# Substitutions in a minibinder against a SnoaL-like protein

The target is a SnoaL-like protein from *Ilumatobacter fluminis*.

Target sequence: MTAARRADVLAATLRALATYDRDVLTRTLAPDVRVWTPELATATRDELLAAIDQRDEAFGDVSVEVRPLDVGGLQACAEWTMSTQLVGSIELASGDVLEPNGSKIFLNGVAVADFDGDTIAALRQYWNVDSLYAQLGIER

Starting binder: MPEPSILYGLYKSIEDGFEFVEIAEDEDGRLVVRRLRVTREEPEVVVEEREAESVEEAKRIAREFLS

This is the structural model for those sequences.
């Protein structure tokens, strides 16, 4: 697989994570994919799919832009930007429940994917968690 | 067998790439904070790392690495 193909697979994966497109994720992620982000850690594709399914109806009007960085090795890297709107109730890791209030959320992050053949075997994401919570009006 | 997740993540843009920080747990259960770098046409590298004795110390180190 070429670097350009790895970048395309990562971009598709990032968009599918934001839009909850399980068919795309089943094609782009290895069954034993390891995923780490500030909000979750999962050890298999099925675990990841279950985790995102819980958030499917809380966020609407999702817009994602992906800006790849051509990197070496069997990796892909991209910066992404996302905007969305809270349209359903969500329980945070703190135990707080947020009710929908029309809040717009803007988040920037970076993703690094390690490939095994044609699929992603490990995916790491990084973003500023404090900035996200400030946008949601959460102190702490 | 449970594995630790990334407890805290940050990143910043640099010329032709990004730096980011992760907190990891080694096989002995020690916390290690890593600063990583990706740049155009180069594989990811570990720029520096430091052991921490607690999650709170690890977060402080992570913020220092990218401050």
């Amino acid at each position: 697989m070429t670097a350009a193909r790895r970048a395309d697979v990562l971009a598709a994966t990032l968009r599918a994570l934001a839009t909850y497109d399980r068919d795309v994720l089943t094609r782009t992620l290895a069954p034993d994919v390891r995923v780490w982000t500030p909000e979750l850690a999962t050890a298999t594709r099925d675990e990841l799919l279950a985790a995102i399914d819980q958030r499917d109806e809380a966020f609407g009007d999702v817009s994602v832009e992906v800006r790849p960085l051509d990197v070496g090795g069997l990796q892909a890297c991209a910066e992404w930007t996302m905007s969305t709107q809270l349209v359903g109730s969500i329980e945070l890791a703190s135990g707080d429940v947020l009710e929908p209030n029309g809040s717009k959320i803007f988040l920037n992050g970076v993703a690094v994917a390690d490939f095994d053949g044609d699929t992603i075997a490990a995916l790491r994401q990084y973003w500023n968690v404090d900035s996200l919570y400030a946008q949601l009006g959460i102190e702490r | 067998m449970p594995e630790p997740s990334i407890l805290y993540g940050l990143y910043k843009s640099i010329e032709d790439g990004f730096e980011f920080v992760e907190i990891a747990e080694d096989e002995d259960g020690r916390l290690v904070v890593r600063r990583l770098r990706v740049t155009r046409e180069e594989p990811e590298v570990v720029v520096e790392e430091r052991e921490a004795e607690s999650v709170e110390e690890a977060k402080r180190i992570a913020r220092e690495f990218l401050s």

All structures and binding outcomes here are a model's predictions, not measurements.

## D16L/F18N

Q: The starting binder is the first template, the design to beat. Its loop residue D16 grazes target L69, while F18, on strand 2, rests against target L69, C77, E79 and V110. What does D16L/F18N do?

A: The design scores far below the template and has no reliable bound arrangement. Small, polar asparagine probably cannot cover this largely nonpolar patch, though D16L may also contribute.

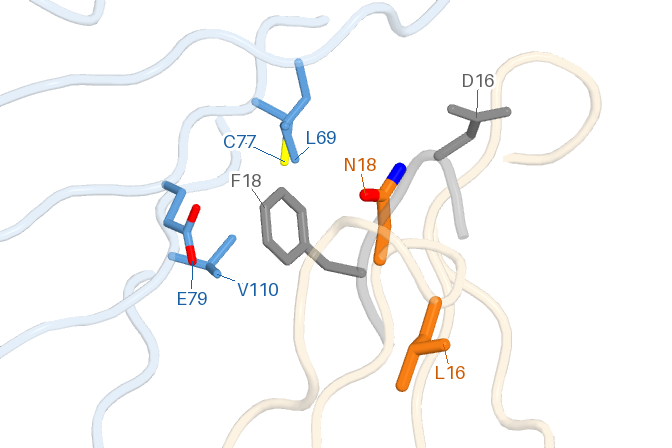
D16L/F18N, with old side chains gray, new ones orange, and target L69, C77, E79 and V110 blue. Here and below, any dashes link polar atoms that lie close in one sampled model; the text follows the consensus of the predictions, so the two can differ.

## P4F/Y11L

Q: Binder P4, in a loop, brushes target W36. Binder Y11, on strand 1, hydrogen-bonds to target E79 and lies against N108, G109, V110 and Y126. How does P4F/Y11L fare?

A: The modelled interaction gets weaker. F4 settles against target W36, but L11 reaches neither E79 nor Y126, and binder E41, E42 and E44 lose hydrogen bonds. Losing tyrosine plausibly outweighs the added packing, though the substitutions are not separated.

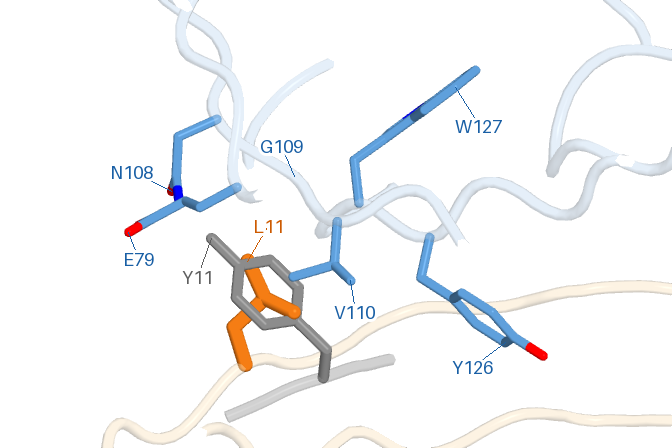
Y11L amid target E79, N108, V110 and Y126.

## Y11I

Q: Can Y11I alone replace the binder tyrosine that spans target E79 and Y126?

A: It is expected to hurt badly. Isoleucine still meets target G109, V110 and Y126, but loses N108 and the E79 hydrogen bond. The site appears to need tyrosine's reach and hydroxyl as well as nonpolar bulk.

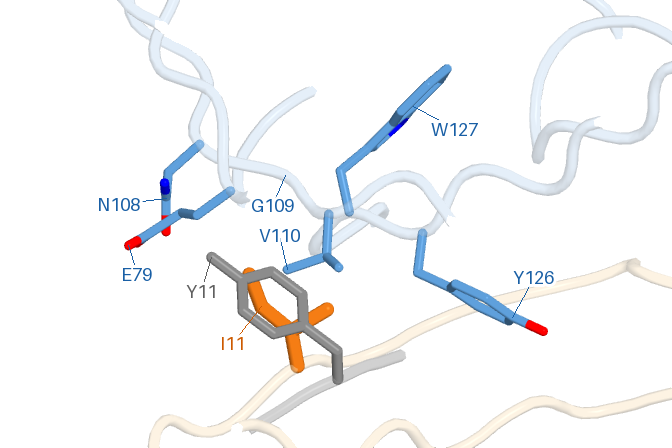
Y11I beside target E79, G109, V110 and Y126.

## F20E

Q: Binder F20, on strand 2, leans on target V112 and Y126. What follows from F20E?

A: The modelled interface deteriorates sharply, leaving the binder's placement uncertain. A carboxylate is probably costly to bury against valine and an aromatic ring.

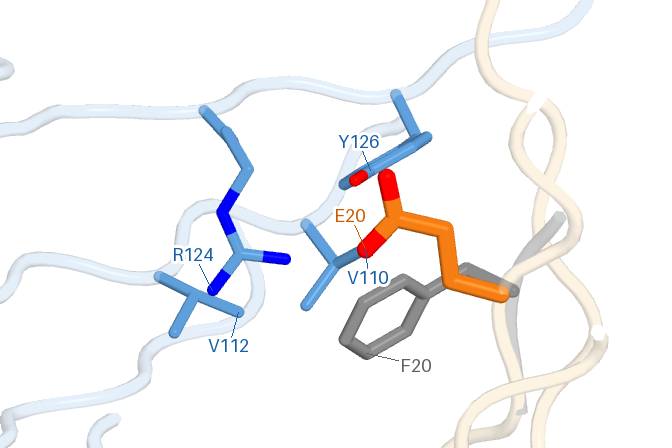
F20E overlaid on the earlier pose, near target V112 and Y126.

## Y11V/V38T

Q: Binder Y11 bonds to target E79, while V38, on strand 3, skims target L69, V71 and C77. What happens with Y11V/V38T?

A: By the model, this design is much less likely to bind, and no dependable complex emerges. Valine lacks tyrosine's ring and hydroxyl, which fits the earlier losses, but threonine's share is unknown.

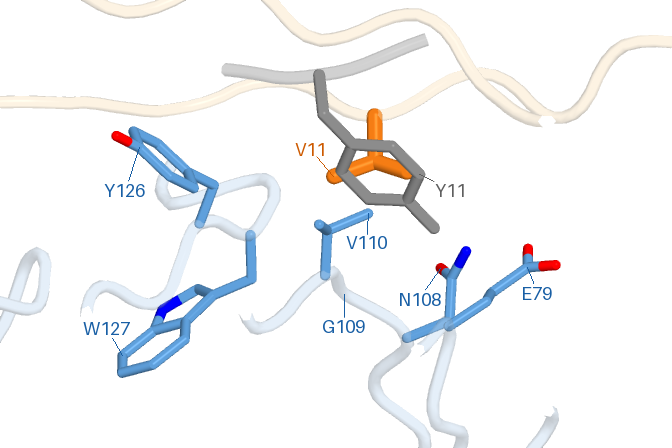
Y11V with target E79, V110 and Y126.

## L10K

Q: Binder L10, on strand 1, makes only glancing contact with target Y126 and W127. What is the effect of L10K?

A: The modelled interaction gets much stronger, and this design becomes the template. K10 forms a backbone-to-backbone hydrogen bond with target W127, which binder Y11 now also touches. Lysine may suit a partly exposed position and let the strand sit closer. Its role seems indirect, since leucine has the same backbone groups.

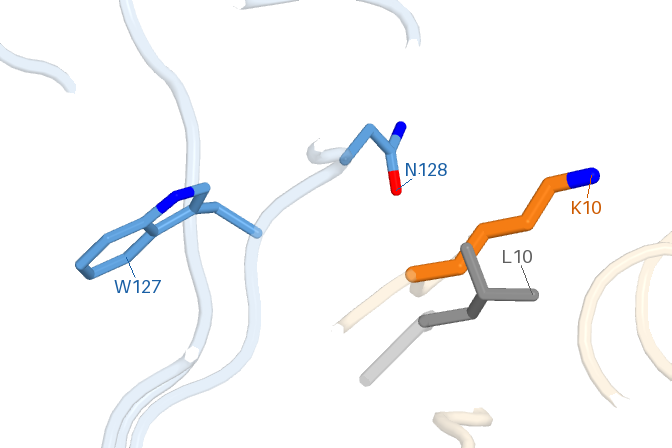
L10K next to target W127 and N128.

## E22K

Q: In the L10K template, E22 on strand 2 hydrogen-bonds to target Y126. How does the charge reversal E22K compare?

A: It scores far lower, without a trustworthy pose. Lysine cannot accept a hydrogen bond as glutamate does, and may be repelled by target R124, which pairs with E22 in the starting design.

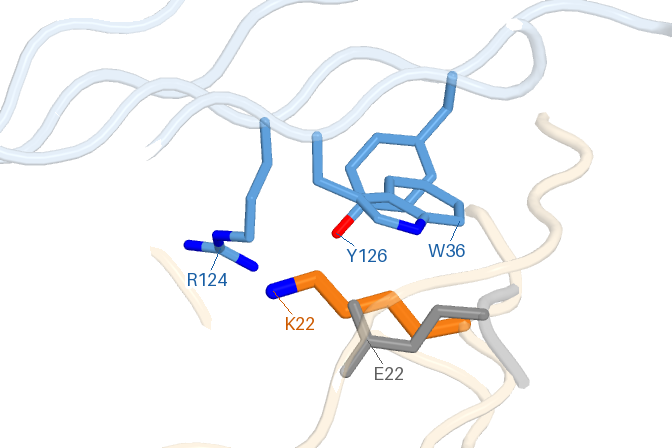
E22K overlaid on the earlier pose, near target W36, R124 and Y126.

## P4F/E42I

Q: Binder P4 now rests on target W36, and binder loop residue E42 lightly touches target V71 and G72. What does P4F/E42I bring?

A: The pair is expected to hurt. I42 gains a backbone hydrogen bond with target V71, but F4 only grazes W36. Binder I6 takes up that contact, and binder L7 leaves target P38, E39 and L40. This loop rearrangement may cost more than the new contacts return.

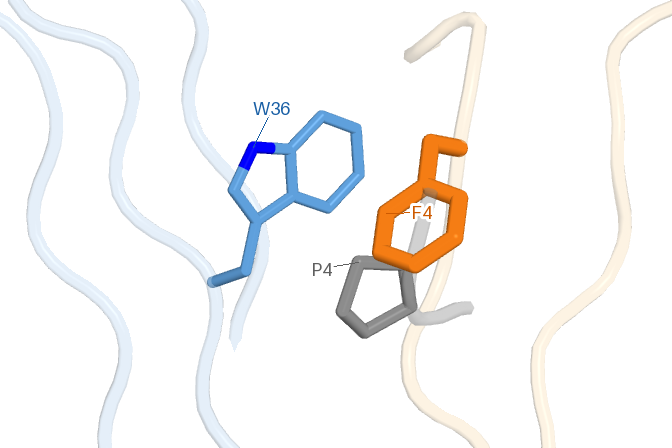
P4F and target W36, with the old binder overlaid on the new pose.

## P4E

Q: What if P4E alone replaces the binder proline lying against target W36?

A: The modelled interface deteriorates greatly. E4 finds no lasting partner, and binder I6 and L7 shift as before. Both replacements suggest that proline's rigid ring holds this loop in a useful shape.

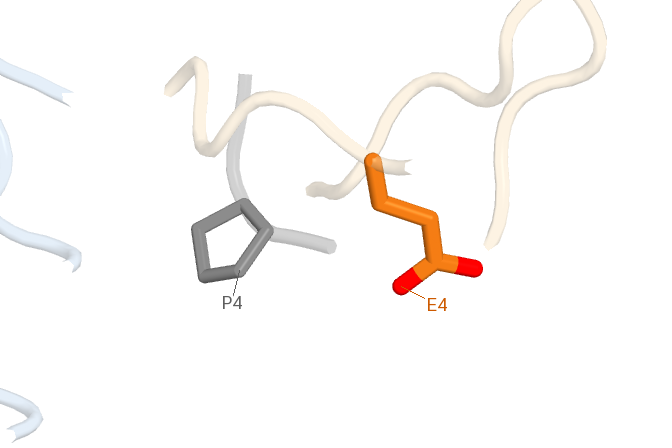
P4E, with the old binder overlaid on the new pose.

## S5V/R40I

Q: In the binder's loops, S5 brushes target W36 and R40 lies along target L69. Where does S5V/R40I land?

A: It scores far below the template, and the model cannot place it reliably. Branching close to the backbone might strain either loop, but the contacts do not single out a cause.

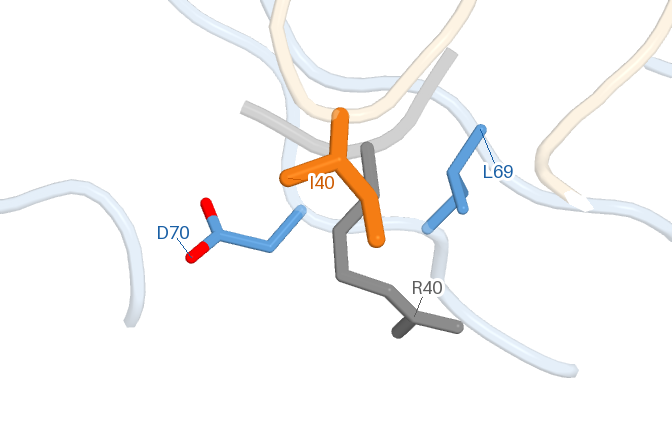
R40I overlaid on the earlier pose, beside target L69 and D70.

## I6L

Q: Binder loop residue I6 has only marginal contact with target W36. What comes of swapping it for its isomer, I6L?

A: Predicted binding becomes much less likely, with no settled arrangement. The contacts do not explain so large an effect; isoleucine's shape may support the loop.

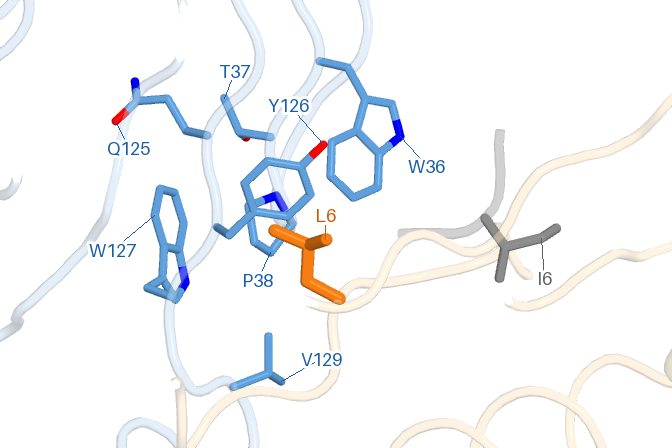
I6L overlaid on the earlier pose, among target W36, P38, W127 and V129.

## L7P/V38I

Q: Binder L7, in a loop, contacts target P38, E39 and L40, while binder V38 contacts target L69. How does L7P/V38I perform?

A: The modelled interface improves, so both substitutions join L10K in the template. P7 meets target A93, I38 fits against target V71 and C77, and binder R40 gains a salt bridge to target D70 as binder E41 loses its backbone bond there. Proline may stiffen the loop while isoleucine fills nonpolar space, but neither can be credited separately.

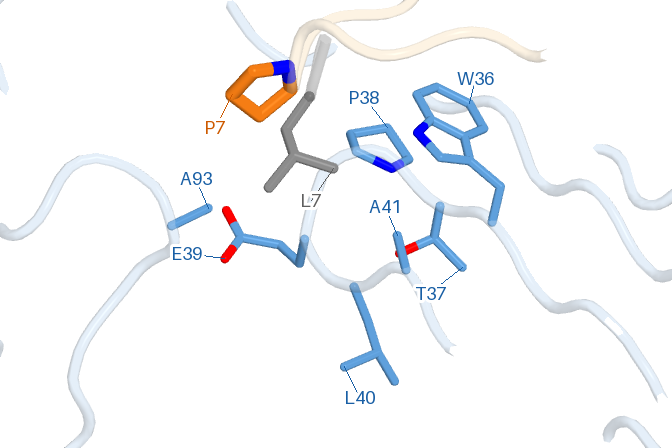
L7P with target P38, E39, L40 and A93.

## K10E

Q: Binder K10 bonds to the backbone of target W127 and lies against N128. What does K10E change?

A: The modelled interaction weakens. E10 hydrogen-bonds to target N128, but the W127 bond disappears, and binder Y8 loses target V129 and D130. Glutamate's charge may be unwelcome near D130, displacing this stretch of the binder.

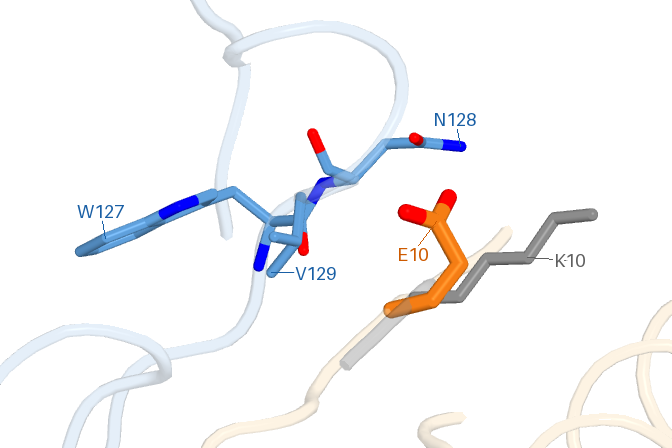
K10E alongside target W127, N128 and V129.

## G9E/I38Y

Q: Binder G9, just before strand 1, shares a backbone hydrogen bond with target V129, and binder I38 sits against target V71 and C77. What is expected of G9E/I38Y?

A: It is expected to hurt severely, and yields no convincing complex. The backbone pairing may need glycine's flexibility, or tyrosine may be too large for its site.

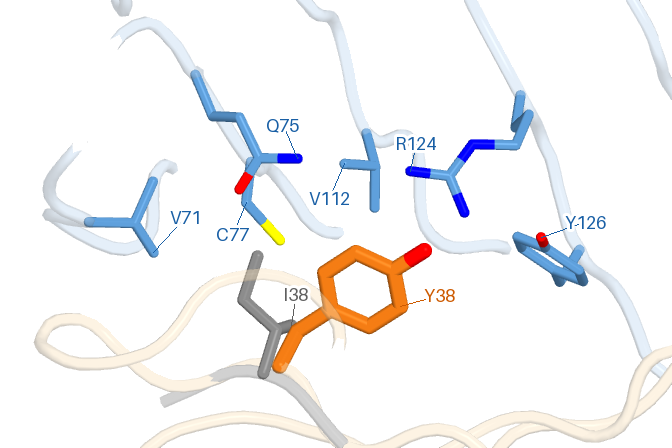
I38Y overlaid on the earlier pose, near target V71, Q75 and C77.

## P7D

Q: Binder P7 touches target A93. How does P7D score?

A: It falls far below the template. D7 only skims target P38 and V129, binder E3 loses its salt bridge to target R34, and binder Y8 loses its hydrogen bond to target D130. A more flexible, charged residue seems to unsettle the surrounding loop.

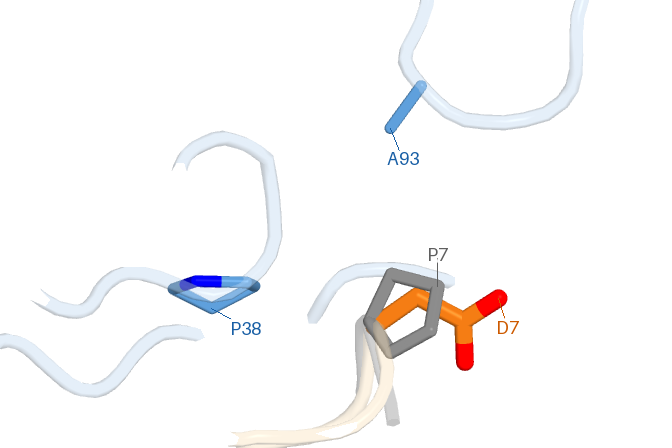
P7D with target P38 and A93.

## I38F

Q: Binder I38 nestles against target V71 and C77. What does I38F do on its own?

A: The design is far less likely to bind, by the model, and its position is unresolved. Phenylalanine is still nonpolar, so size or shape is the likely problem, consistent with the design containing I38Y.

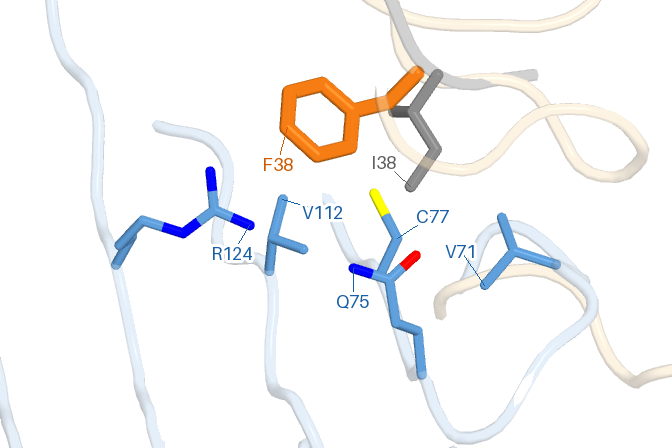
I38F overlaid on the earlier pose, near target V71, C77 and V112.

## E3V/F20E

Q: Binder loop residue E3 forms a salt bridge with target R34, and binder F20 covers target V112 and Y126. What results from E3V/F20E?

A: The modelled interaction gets much weaker, with no clear docking arrangement. F20E alone is very damaging in an earlier template and could suffice here, so the cost of E3V is unknown.

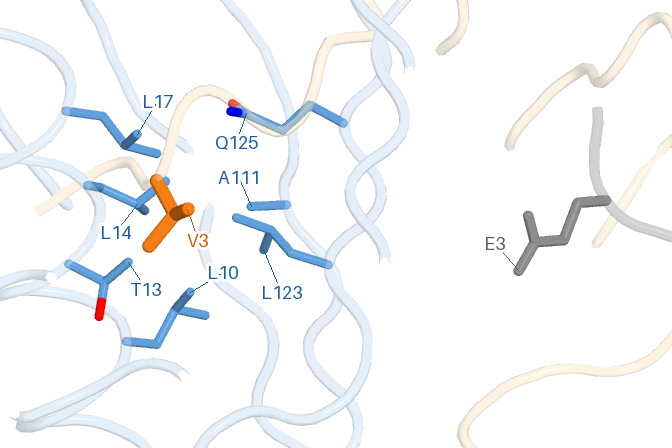
E3V overlaid on the earlier pose, with target L10, T13, L14 and L17.

## F18M/E44D

Q: Binder F18 covers target L69, C77, E79 and V110. Binder loop residue E44 hydrogen-bonds to target Q75 and pairs with R124, close to the like-charged D114. How does F18M/E44D compare?

A: It scores far below the template and lacks a credible pose. Methionine may miss the ring's flat surface, and aspartate may be too short for glutamate's partners; either could be responsible.

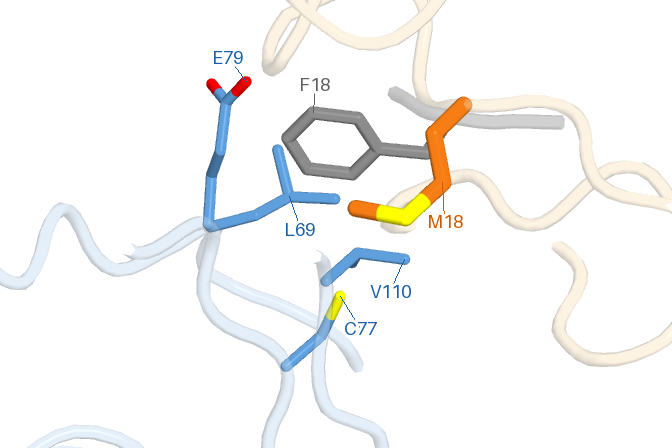
F18M overlaid on the earlier pose, against target L69, C77, E79 and V110.

## L7P/L10K/V38I and what the target favors

The best design carries L7P/L10K/V38I and scores far above the start, with a confidently predicted interface.

Final binder: MPEPSIPYGKYKSIEDGFEFVEIAEDEDGRLVVRRLRITREEPEVVVEEREAESVEEAKRIAREFLS

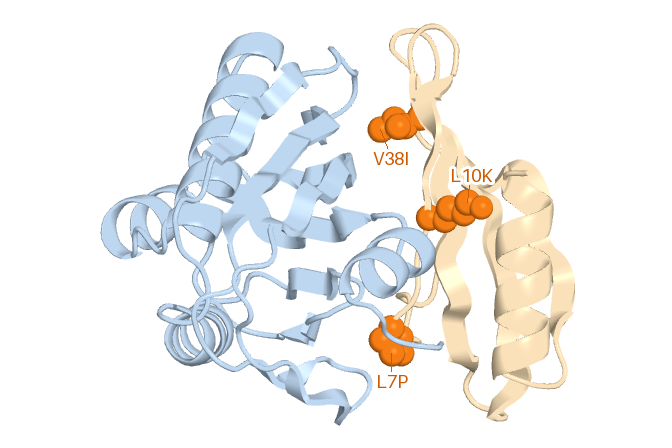
The final complex, with the target pale blue, the binder pale orange and the L7P/L10K/V38I side chains as orange spheres.

The predictions favor an aromatic core on the binder's strands: Y11 bonding to target E79, with F18 and F20 covering the surface around target L69, C77, V110, V112 and Y126. Beside it, binder position 38 suits a medium-sized aliphatic side chain against target V71 and C77.

They also favor backbone pairing of binder G9 and K10 with target V129 and W127, preceded by a loop with P4, I6 and P7. Around the edge, binder E3, R40 and E44 meet opposite charges at target R34, D70 and R124, and binder E22 bonds to target Y126, though only E22 is tested alone.

By the model, a binder should avoid aliphatic replacements for Y11, aromatic rings at 38, acidic residues at 4, 7, 10 or 20, and lysine at 22. Even a swap as mild as I6L cannot be assumed safe.